# Substitutions in a minibinder against an Alteromonadaceae (2Fe-2S) ferredoxin

The target is a (2Fe-2S) ferredoxin from Alteromonadaceae.

Target sequence: MIVDSKQPQVCVNKDARFTFEGEDNLLIAMEKQNIDVHYHCREGFCGACRTKICKGKVEYVIDPLAFIDDDEVLVCCCIPVGDVELQTY

Starting minibinder sequence: NSYRRRRRIRRRIRRIRRIIRMIRRTIRELEAQGPNISPRDREDLANLYLVLAKLIAELAALEAMLQ

All structures and effects on binding described here are computed predictions, not laboratory measurements.

## M22R/E43R

In the M22R/E43R variant, predicted recognition of the target is better than for the starting design, which has no reliable bound position. Binder R22, on helix 1, forms a salt bridge with target E43, hydrogen-bonds to the target C41 backbone and rests against target F45. Binder R43, on helix 2, pairs with target E72, despite lying against the like-charged target R50. Both arginines plausibly complement acidic sites, although their effects are not separated. The variant becomes the template, the best design so far, on which further substitutions are made.

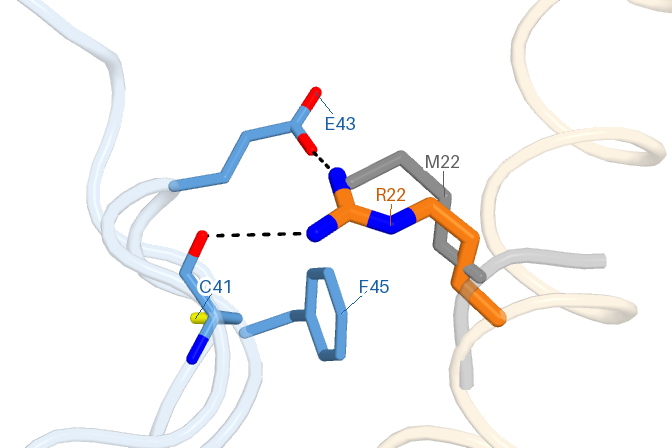
M22R beside target C41, E43 and F45, with the old side chain in gray, the new one in orange and target residues in blue. Here and below, any dashes link polar atoms that lie close in one sampled model; the text counts only contacts that most of the models share.

## L50M/V51K

With L50M/V51K, predicted binding comes out far weaker than for the template, and the binder can no longer be placed with confidence. In the template, both helix 2 residues lie against target F67, and binder V51 also meets target L65. A lysine charge on this hydrophobic patch is a likely cause, though the methionine may contribute. Neither substitution is kept.

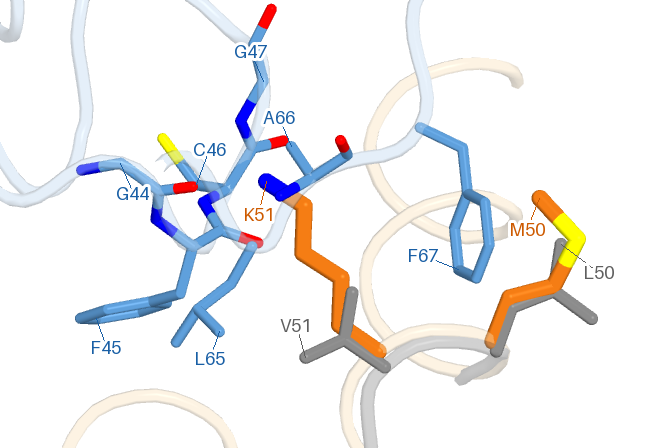
L50M/V51K laid onto the template's pose, with target G44, F45, C46, G47, L65, A66 and F67.

## L50R

L50R is predicted to leave this binder sticking to the target about as tightly as before. The arginine lies against target F67 as the leucine does, suggesting that its hydrocarbon stem can stand in for a nonpolar side chain. The template keeps L50.

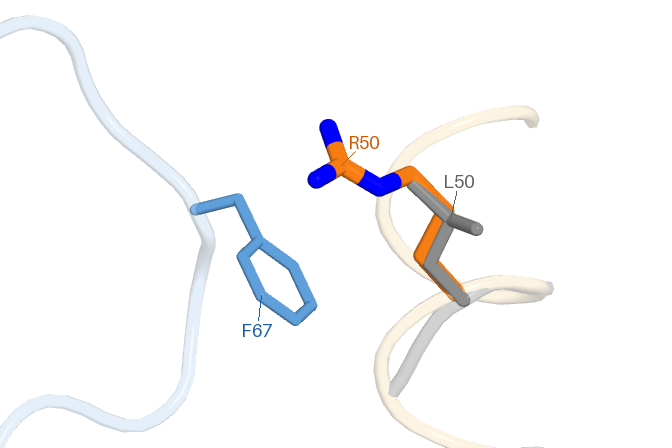
L50R beside target F67.

## L30Y

Once L30Y is made, the modelled interaction is strengthened. On helix 1, binder L30 only grazes target H40, whereas the larger tyrosine packs against it. Hydrogen bonds from binder D41 to target H38, and from binder D44 to target H38 and H40, are lost, so the aromatic contact appears to outweigh them. Y30 is carried forward.

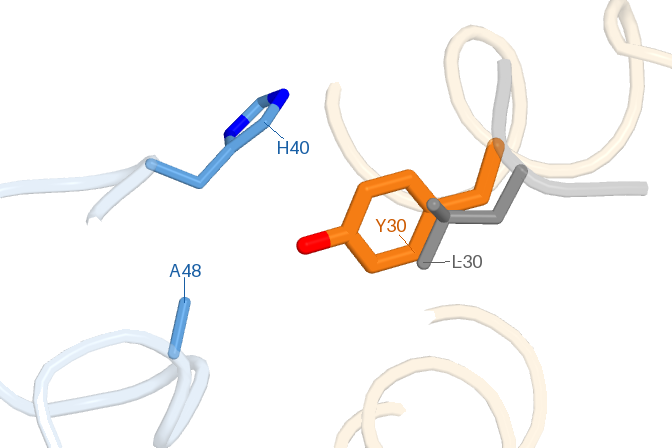
L30Y with target H40 and A48.

## T26M/L50R

Set against the template, the T26M/L50R variant has superior predicted binding. On helix 1, binder T26 contacts only target H40, while the longer, flexible methionine also reaches target F45 and C46. Binder position 50 keeps its contact with target F67. Elsewhere, salt bridges form from binder R15 to target E43 and from binder R43 to target D69, while binder I19 and Y30 lose their packing against target L65 and H40, respectively. Because L50R alone is about neutral on an earlier template, T26M is the likelier source of the gain. Both are kept.

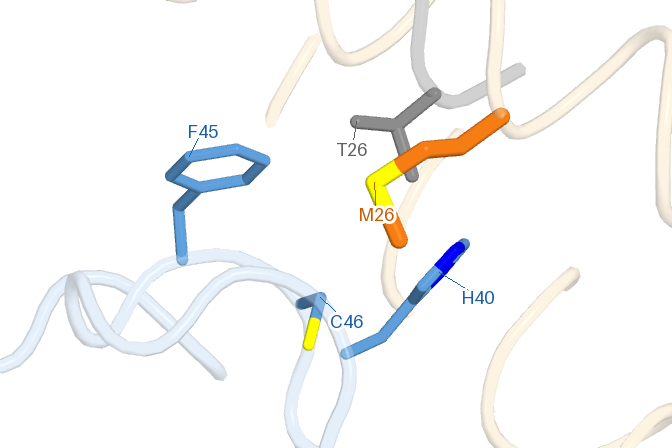
T26M with target H40, F45 and C46.

## K54R

In the K54R variant, predicted recognition of the target is essentially unchanged. On helix 2, binder K54 scarcely reaches target F67, and arginine packs against the ring while preserving the positive charge. The added contact brings no clear benefit, and the template retains K54.

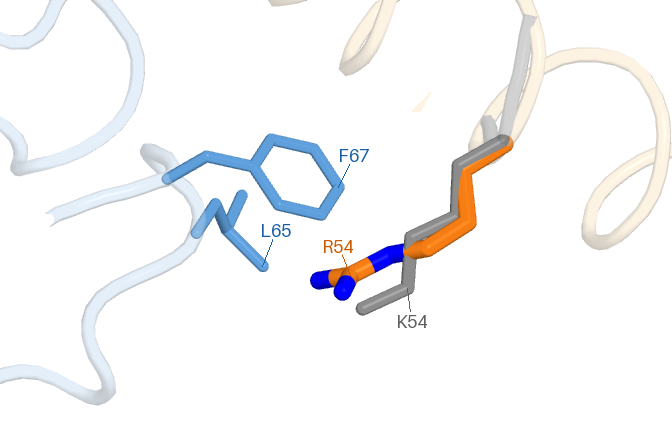
K54R with target L65 and F67.

## I23G

With I23G, computed binding comes out stronger than for the template. Binder I23, on helix 1, rests against target F45, which glycine hardly touches. Nearby, binder M26 trades its contact with target C46 for one with target C41. Removing a branched side chain may let the helix settle differently, but the contacts do not clearly explain the gain, and glycine usually destabilizes helices. G23 joins the template.

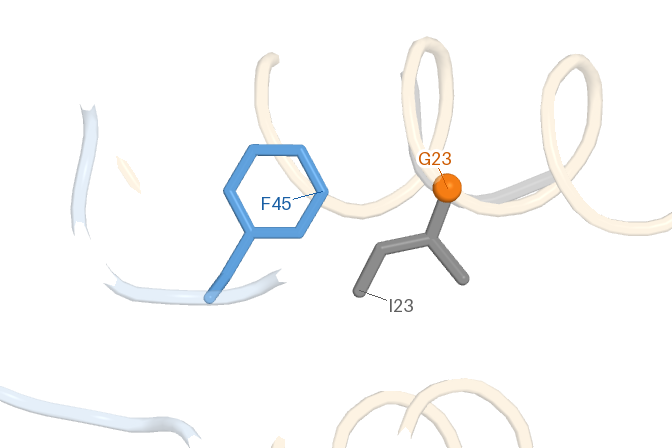
I23G beside target F45.

## R12T/L48K

Put simply, R12T/L48K is expected to make this binder stick far less tightly. No dependable bound arrangement remains. In the template, binder R12 on helix 1 only brushes target D63 and L65, whereas binder L48 on helix 2 sits against target F45 and C46. Placing a charge in that nonpolar contact seems the more damaging change, although neither is tested alone. Both are discarded.

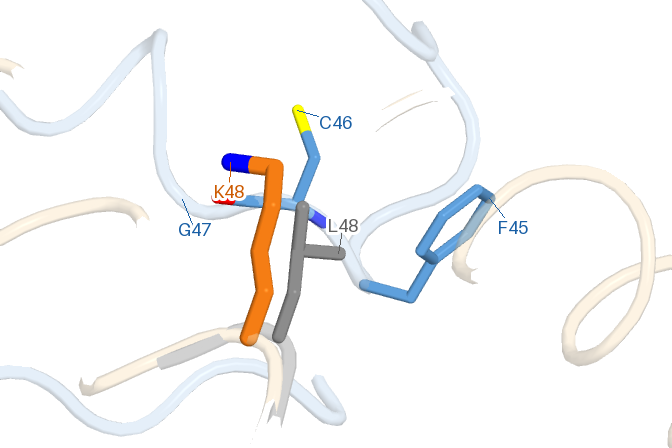
L48K with target F45, C46 and G47.

## K54R on the G23 template

When K54R is made on the template that carries G23, the predicted interaction is preserved at about the same level. The lysine's marginal contact with target F67 gives way to a hydrogen bond from arginine to the target L65 backbone, and binder M26 regains target C46. Extra contacts again yield no evident advantage, so K54 stays.

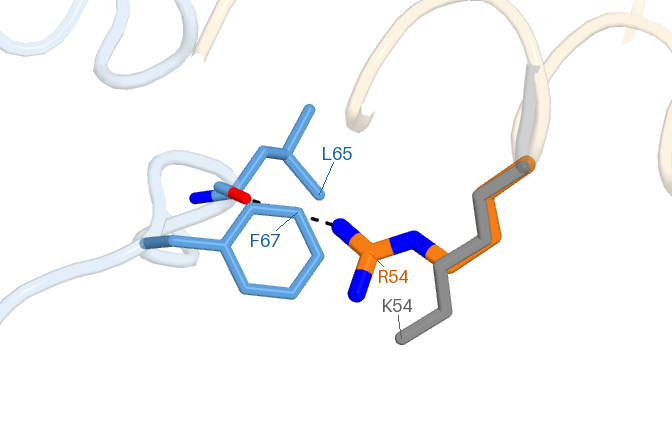
K54R beside target L65 and F67.

## I19L/R43L

Compared with the template, I19L/R43L is far inferior in predicted binding, and its placement on the target is uncertain. In the template, binder I19 on helix 1 contacts target E43 and F45, while binder R43 forms salt bridges with target D69 and E72. Leucine cannot replace those charge pairs, which probably matters more than the altered branching at position 19. The template is unchanged.

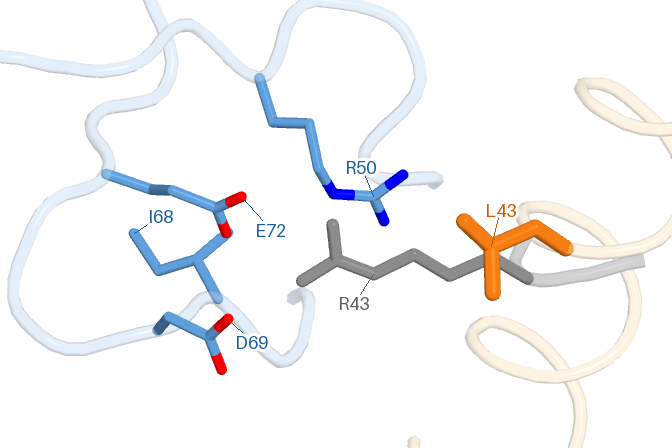
R43L with target R50, I68, D69 and E72.

## I19V/R40F/K54R

In the I19V/R40F/K54R variant, modelled recognition of the target is better. The smaller binder V19 keeps target F45 and exchanges target E43 for L65, a more suitable partner for a nonpolar side chain. On helix 2, binder F40 gives up the arginine's hydrogen bond and packing with target H38 and meets the aromatic target Y89. Binder R54 both bonds to the target L65 backbone and lies against target F67.

Binder R15 also gains target L65, and binder M26 shifts from target C41 to C46. The improvement cannot be assigned to any one substitution, and all three are carried forward.

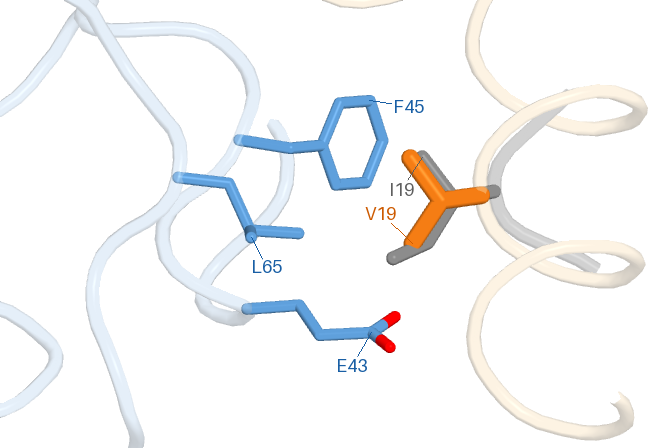
I19V with target E43, F45 and L65.

## R18I/N47S/R54I

With R18I/N47S/R54I, predicted binding comes out far weaker, with no well-defined complex. In the template, binder R18 on helix 1 pairs with target E43, and binder R54 bonds to the target L65 backbone. Isoleucine's side chain can do neither. Binder N47, on helix 2, hydrogen-bonds to the backbone of target F45, C46 and F67 and touches target A66, a span that serine is probably too short to cover. Any of these losses may contribute, and the variant is dropped.

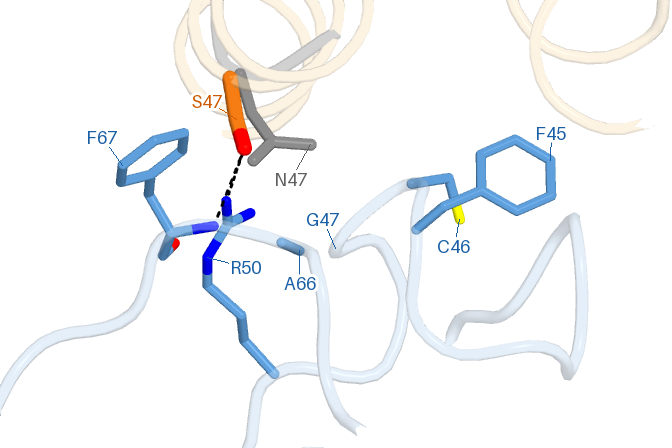
N47S with target F45, C46, G47, R50, A66 and F67.

## R43E

R43E, which restores the starting residue, is predicted to make the binder stick far less tightly. The salt bridges to target D69 and E72 disappear, and the glutamate finds no stable partner, even with target R50 nearby. Binder R12 loses a salt bridge to target D63 and binder N47 loses target A66, while binder Y30 gains a hydrogen bond to target H40. This single substitution suggests that the two acidic residues set the site's charge preference. Binder R43 is retained.

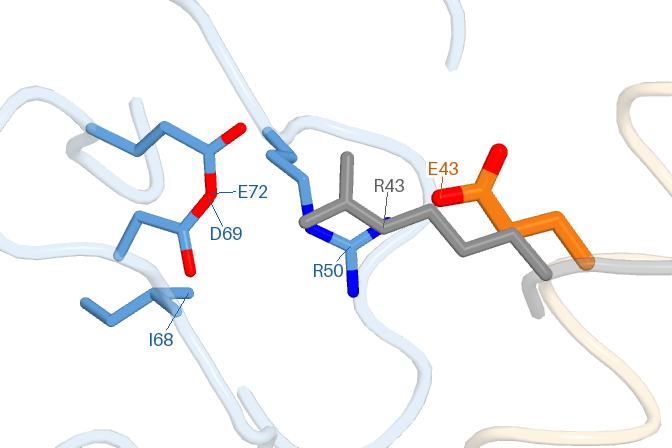
R43E with target R50, I68, D69 and E72.

## R18K/R50A/R54I

Once R18K/R50A/R54I is made, the computed interaction is undermined. Binder K18 maintains the salt bridge with target E43, and binder A50 and I54 both still touch target F67. However, the hydrogen bond from position 54 to the target L65 backbone is lost, as is the salt bridge between binder R12 and target D63, while binder N47 gains a bond to target R50. Reduced positive charge against an acidic target may explain the decline. None of the three is kept.

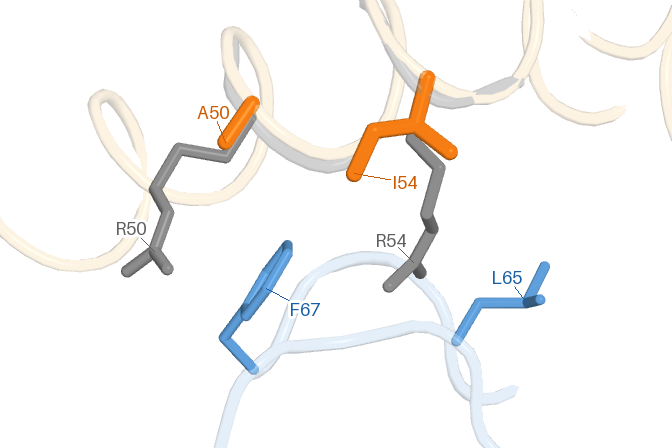
R50A and R54I with target L65 and F67.

## F40M/R43K/R54M

Set against the template, F40M/R43K/R54M is far inferior in modelled binding. Binder M40 contacts target H38 in place of Y89, and binder M54 only skims target L65 and F67. Binder K43 stays close to the like-charged target R50 but forms no salt bridge with target D69 or E72. Charge alone may therefore be insufficient without arginine's reach and broad hydrogen-bonding group, though the other substitutions could share the blame. The template stands.

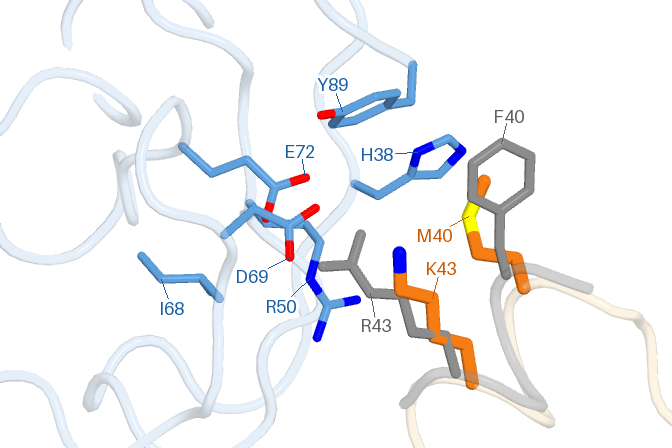
F40M and R43K with target H38, R50, I68, D69, E72 and Y89.

## R15N/L48A

In the R15N/L48A variant, predicted recognition is far poorer, and no trustworthy binding mode emerges. In the template, binder R15 on helix 1 bonds to the backbone of target E43 and D63, pairs with the target E43 carboxylate and lies against target L65. Asparagine is shorter and uncharged, while alanine at position 48 removes most of the side chain that meets target F45 and C46. Either loss could be responsible, and neither substitution is adopted.

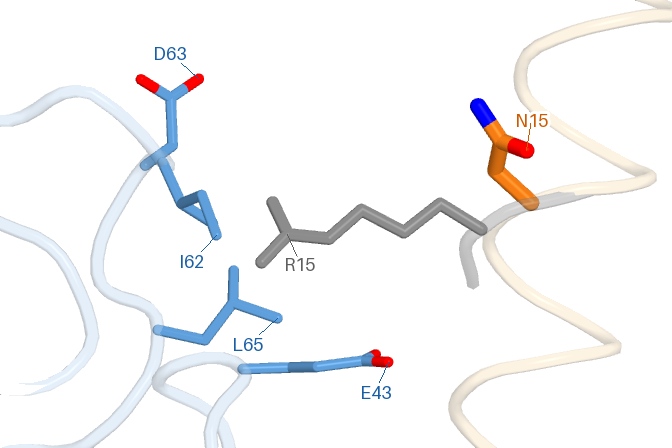
R15N with target E43, I62, D63 and L65.

## D44T

With D44T, predicted binding comes out stronger than for the template. Binder D44, on helix 2, touches target A48 and forms a salt bridge with target R50. Threonine keeps the first contact, replaces the salt bridge with a hydrogen bond and adds packing against target C46. Binder M26 also regains target C41, and binder E29 and Y30 hydrogen-bond to target H40. A small neutral residue with both methyl and hydroxyl groups appears to suit this partly nonpolar site. T44 enters the template.

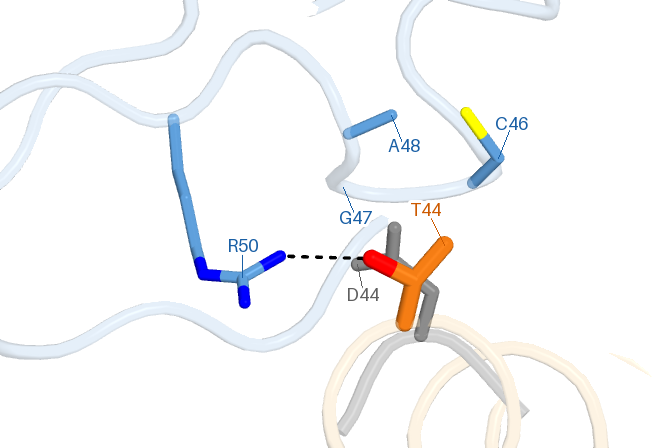
D44T with target C46, G47, A48 and R50.

## F40R

F40R, a return to the starting residue, is expected to make the binder stick less tightly. In the current template, binder F40 nestles among target H38, A48, R50 and Y89, and its backbone hydrogen-bonds to target R50. Arginine engages only target H38, through packing and a hydrogen bond, and binder T44 loses its contacts with target A48 and R50. The ring seems to fill this site better and to support the neighbouring threonine, so F40 remains.

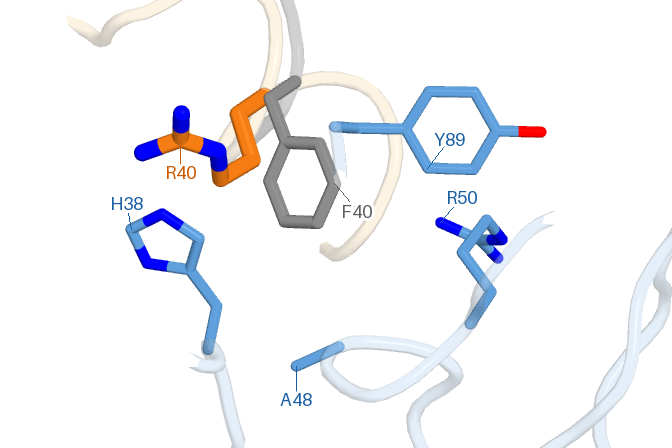
F40R with target H38, A48, R50 and Y89.

## T44W/V51E

Once T44W/V51E is made, the predicted interaction is severely undermined, and the binder has no reliable position on the target. Tryptophan is probably too bulky for the space binder T44 occupies beside target C46, A48 and R50. Glutamate introduces a charge where binder V51 meets the hydrophobic target L65 and F67. The two effects are not separated, and both substitutions are rejected.

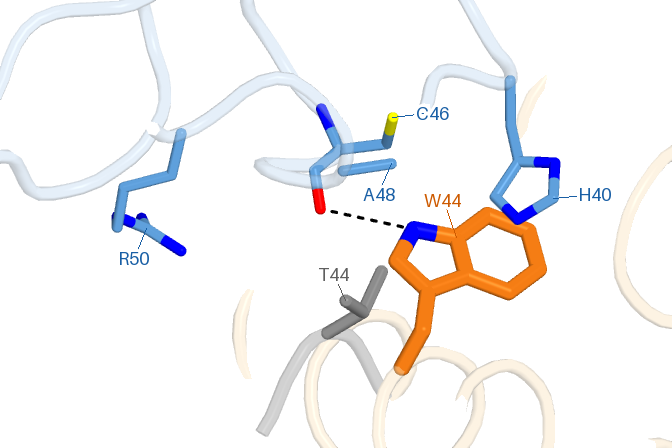
T44W with target H40, C46, A48 and R50.

## Final design

The best design overall is the D44T variant, with predicted binding far stronger than at the start and a confidently modelled interface. It carries I19V/M22R/I23G/T26M/L30Y/R40F/E43R/D44T/L50R/K54R.

Final sequence: NSYRRRRRIRRRIRRIRRVIRRGRRMIREYEAQGPNISPFDRRTLANLYRVLARLIAELAALEAMLQ

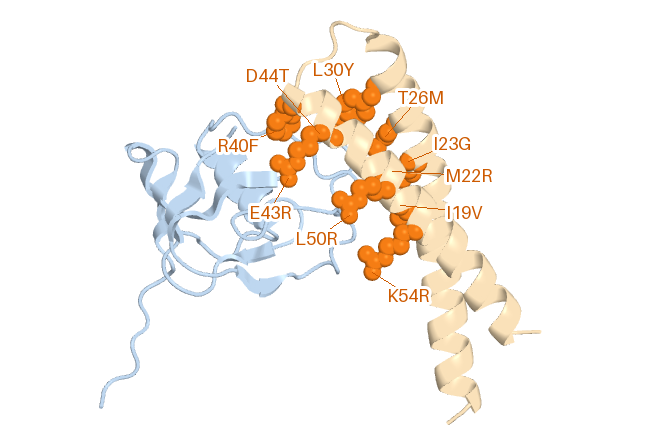
The final complex, with the target in pale blue, the binder in pale orange and side chains that differ from the start as orange spheres.

## What this target wants from a binder

The predictions favor a nonpolar centre flanked by arginines that reach the target's acidic residues. Binder R15, R18 and R22 converge on target E43, while binder R43 pairs with target D69 and E72. Position 43 has the clearest support: glutamate alone sharply weakens predicted binding, and variants containing leucine or lysine there also fare much worse.

In the centre, the predictions favor hydrophobic side chains at binder positions 19, 26, 48 and 51, which together cover target F45, C46, L65 and F67. Among them, binder N47 supplies hydrogen bonds to the target backbone, although it is never changed alone. Aromatic rings suit binder position 30, against target H40, and position 40, among target H38, A48, R50 and Y89. Threonine is preferred to aspartate at binder position 44, and glycine to isoleucine at 23. Beside target F67, the binder tolerates leucine or arginine at 50 and lysine or arginine at 54.

The changes to avoid most clearly are an acidic residue at binder position 43 and arginine in place of the ring at 40. Combined substitutions also argue, less directly, against charges at 48 or 51, a bulky residue at 44, shorter side chains at 15, 47 or 48, and removing several interface arginines together. Extra contacts do not by themselves ensure stronger predicted binding, which appears to depend on matching each side chain's size and charge to its site.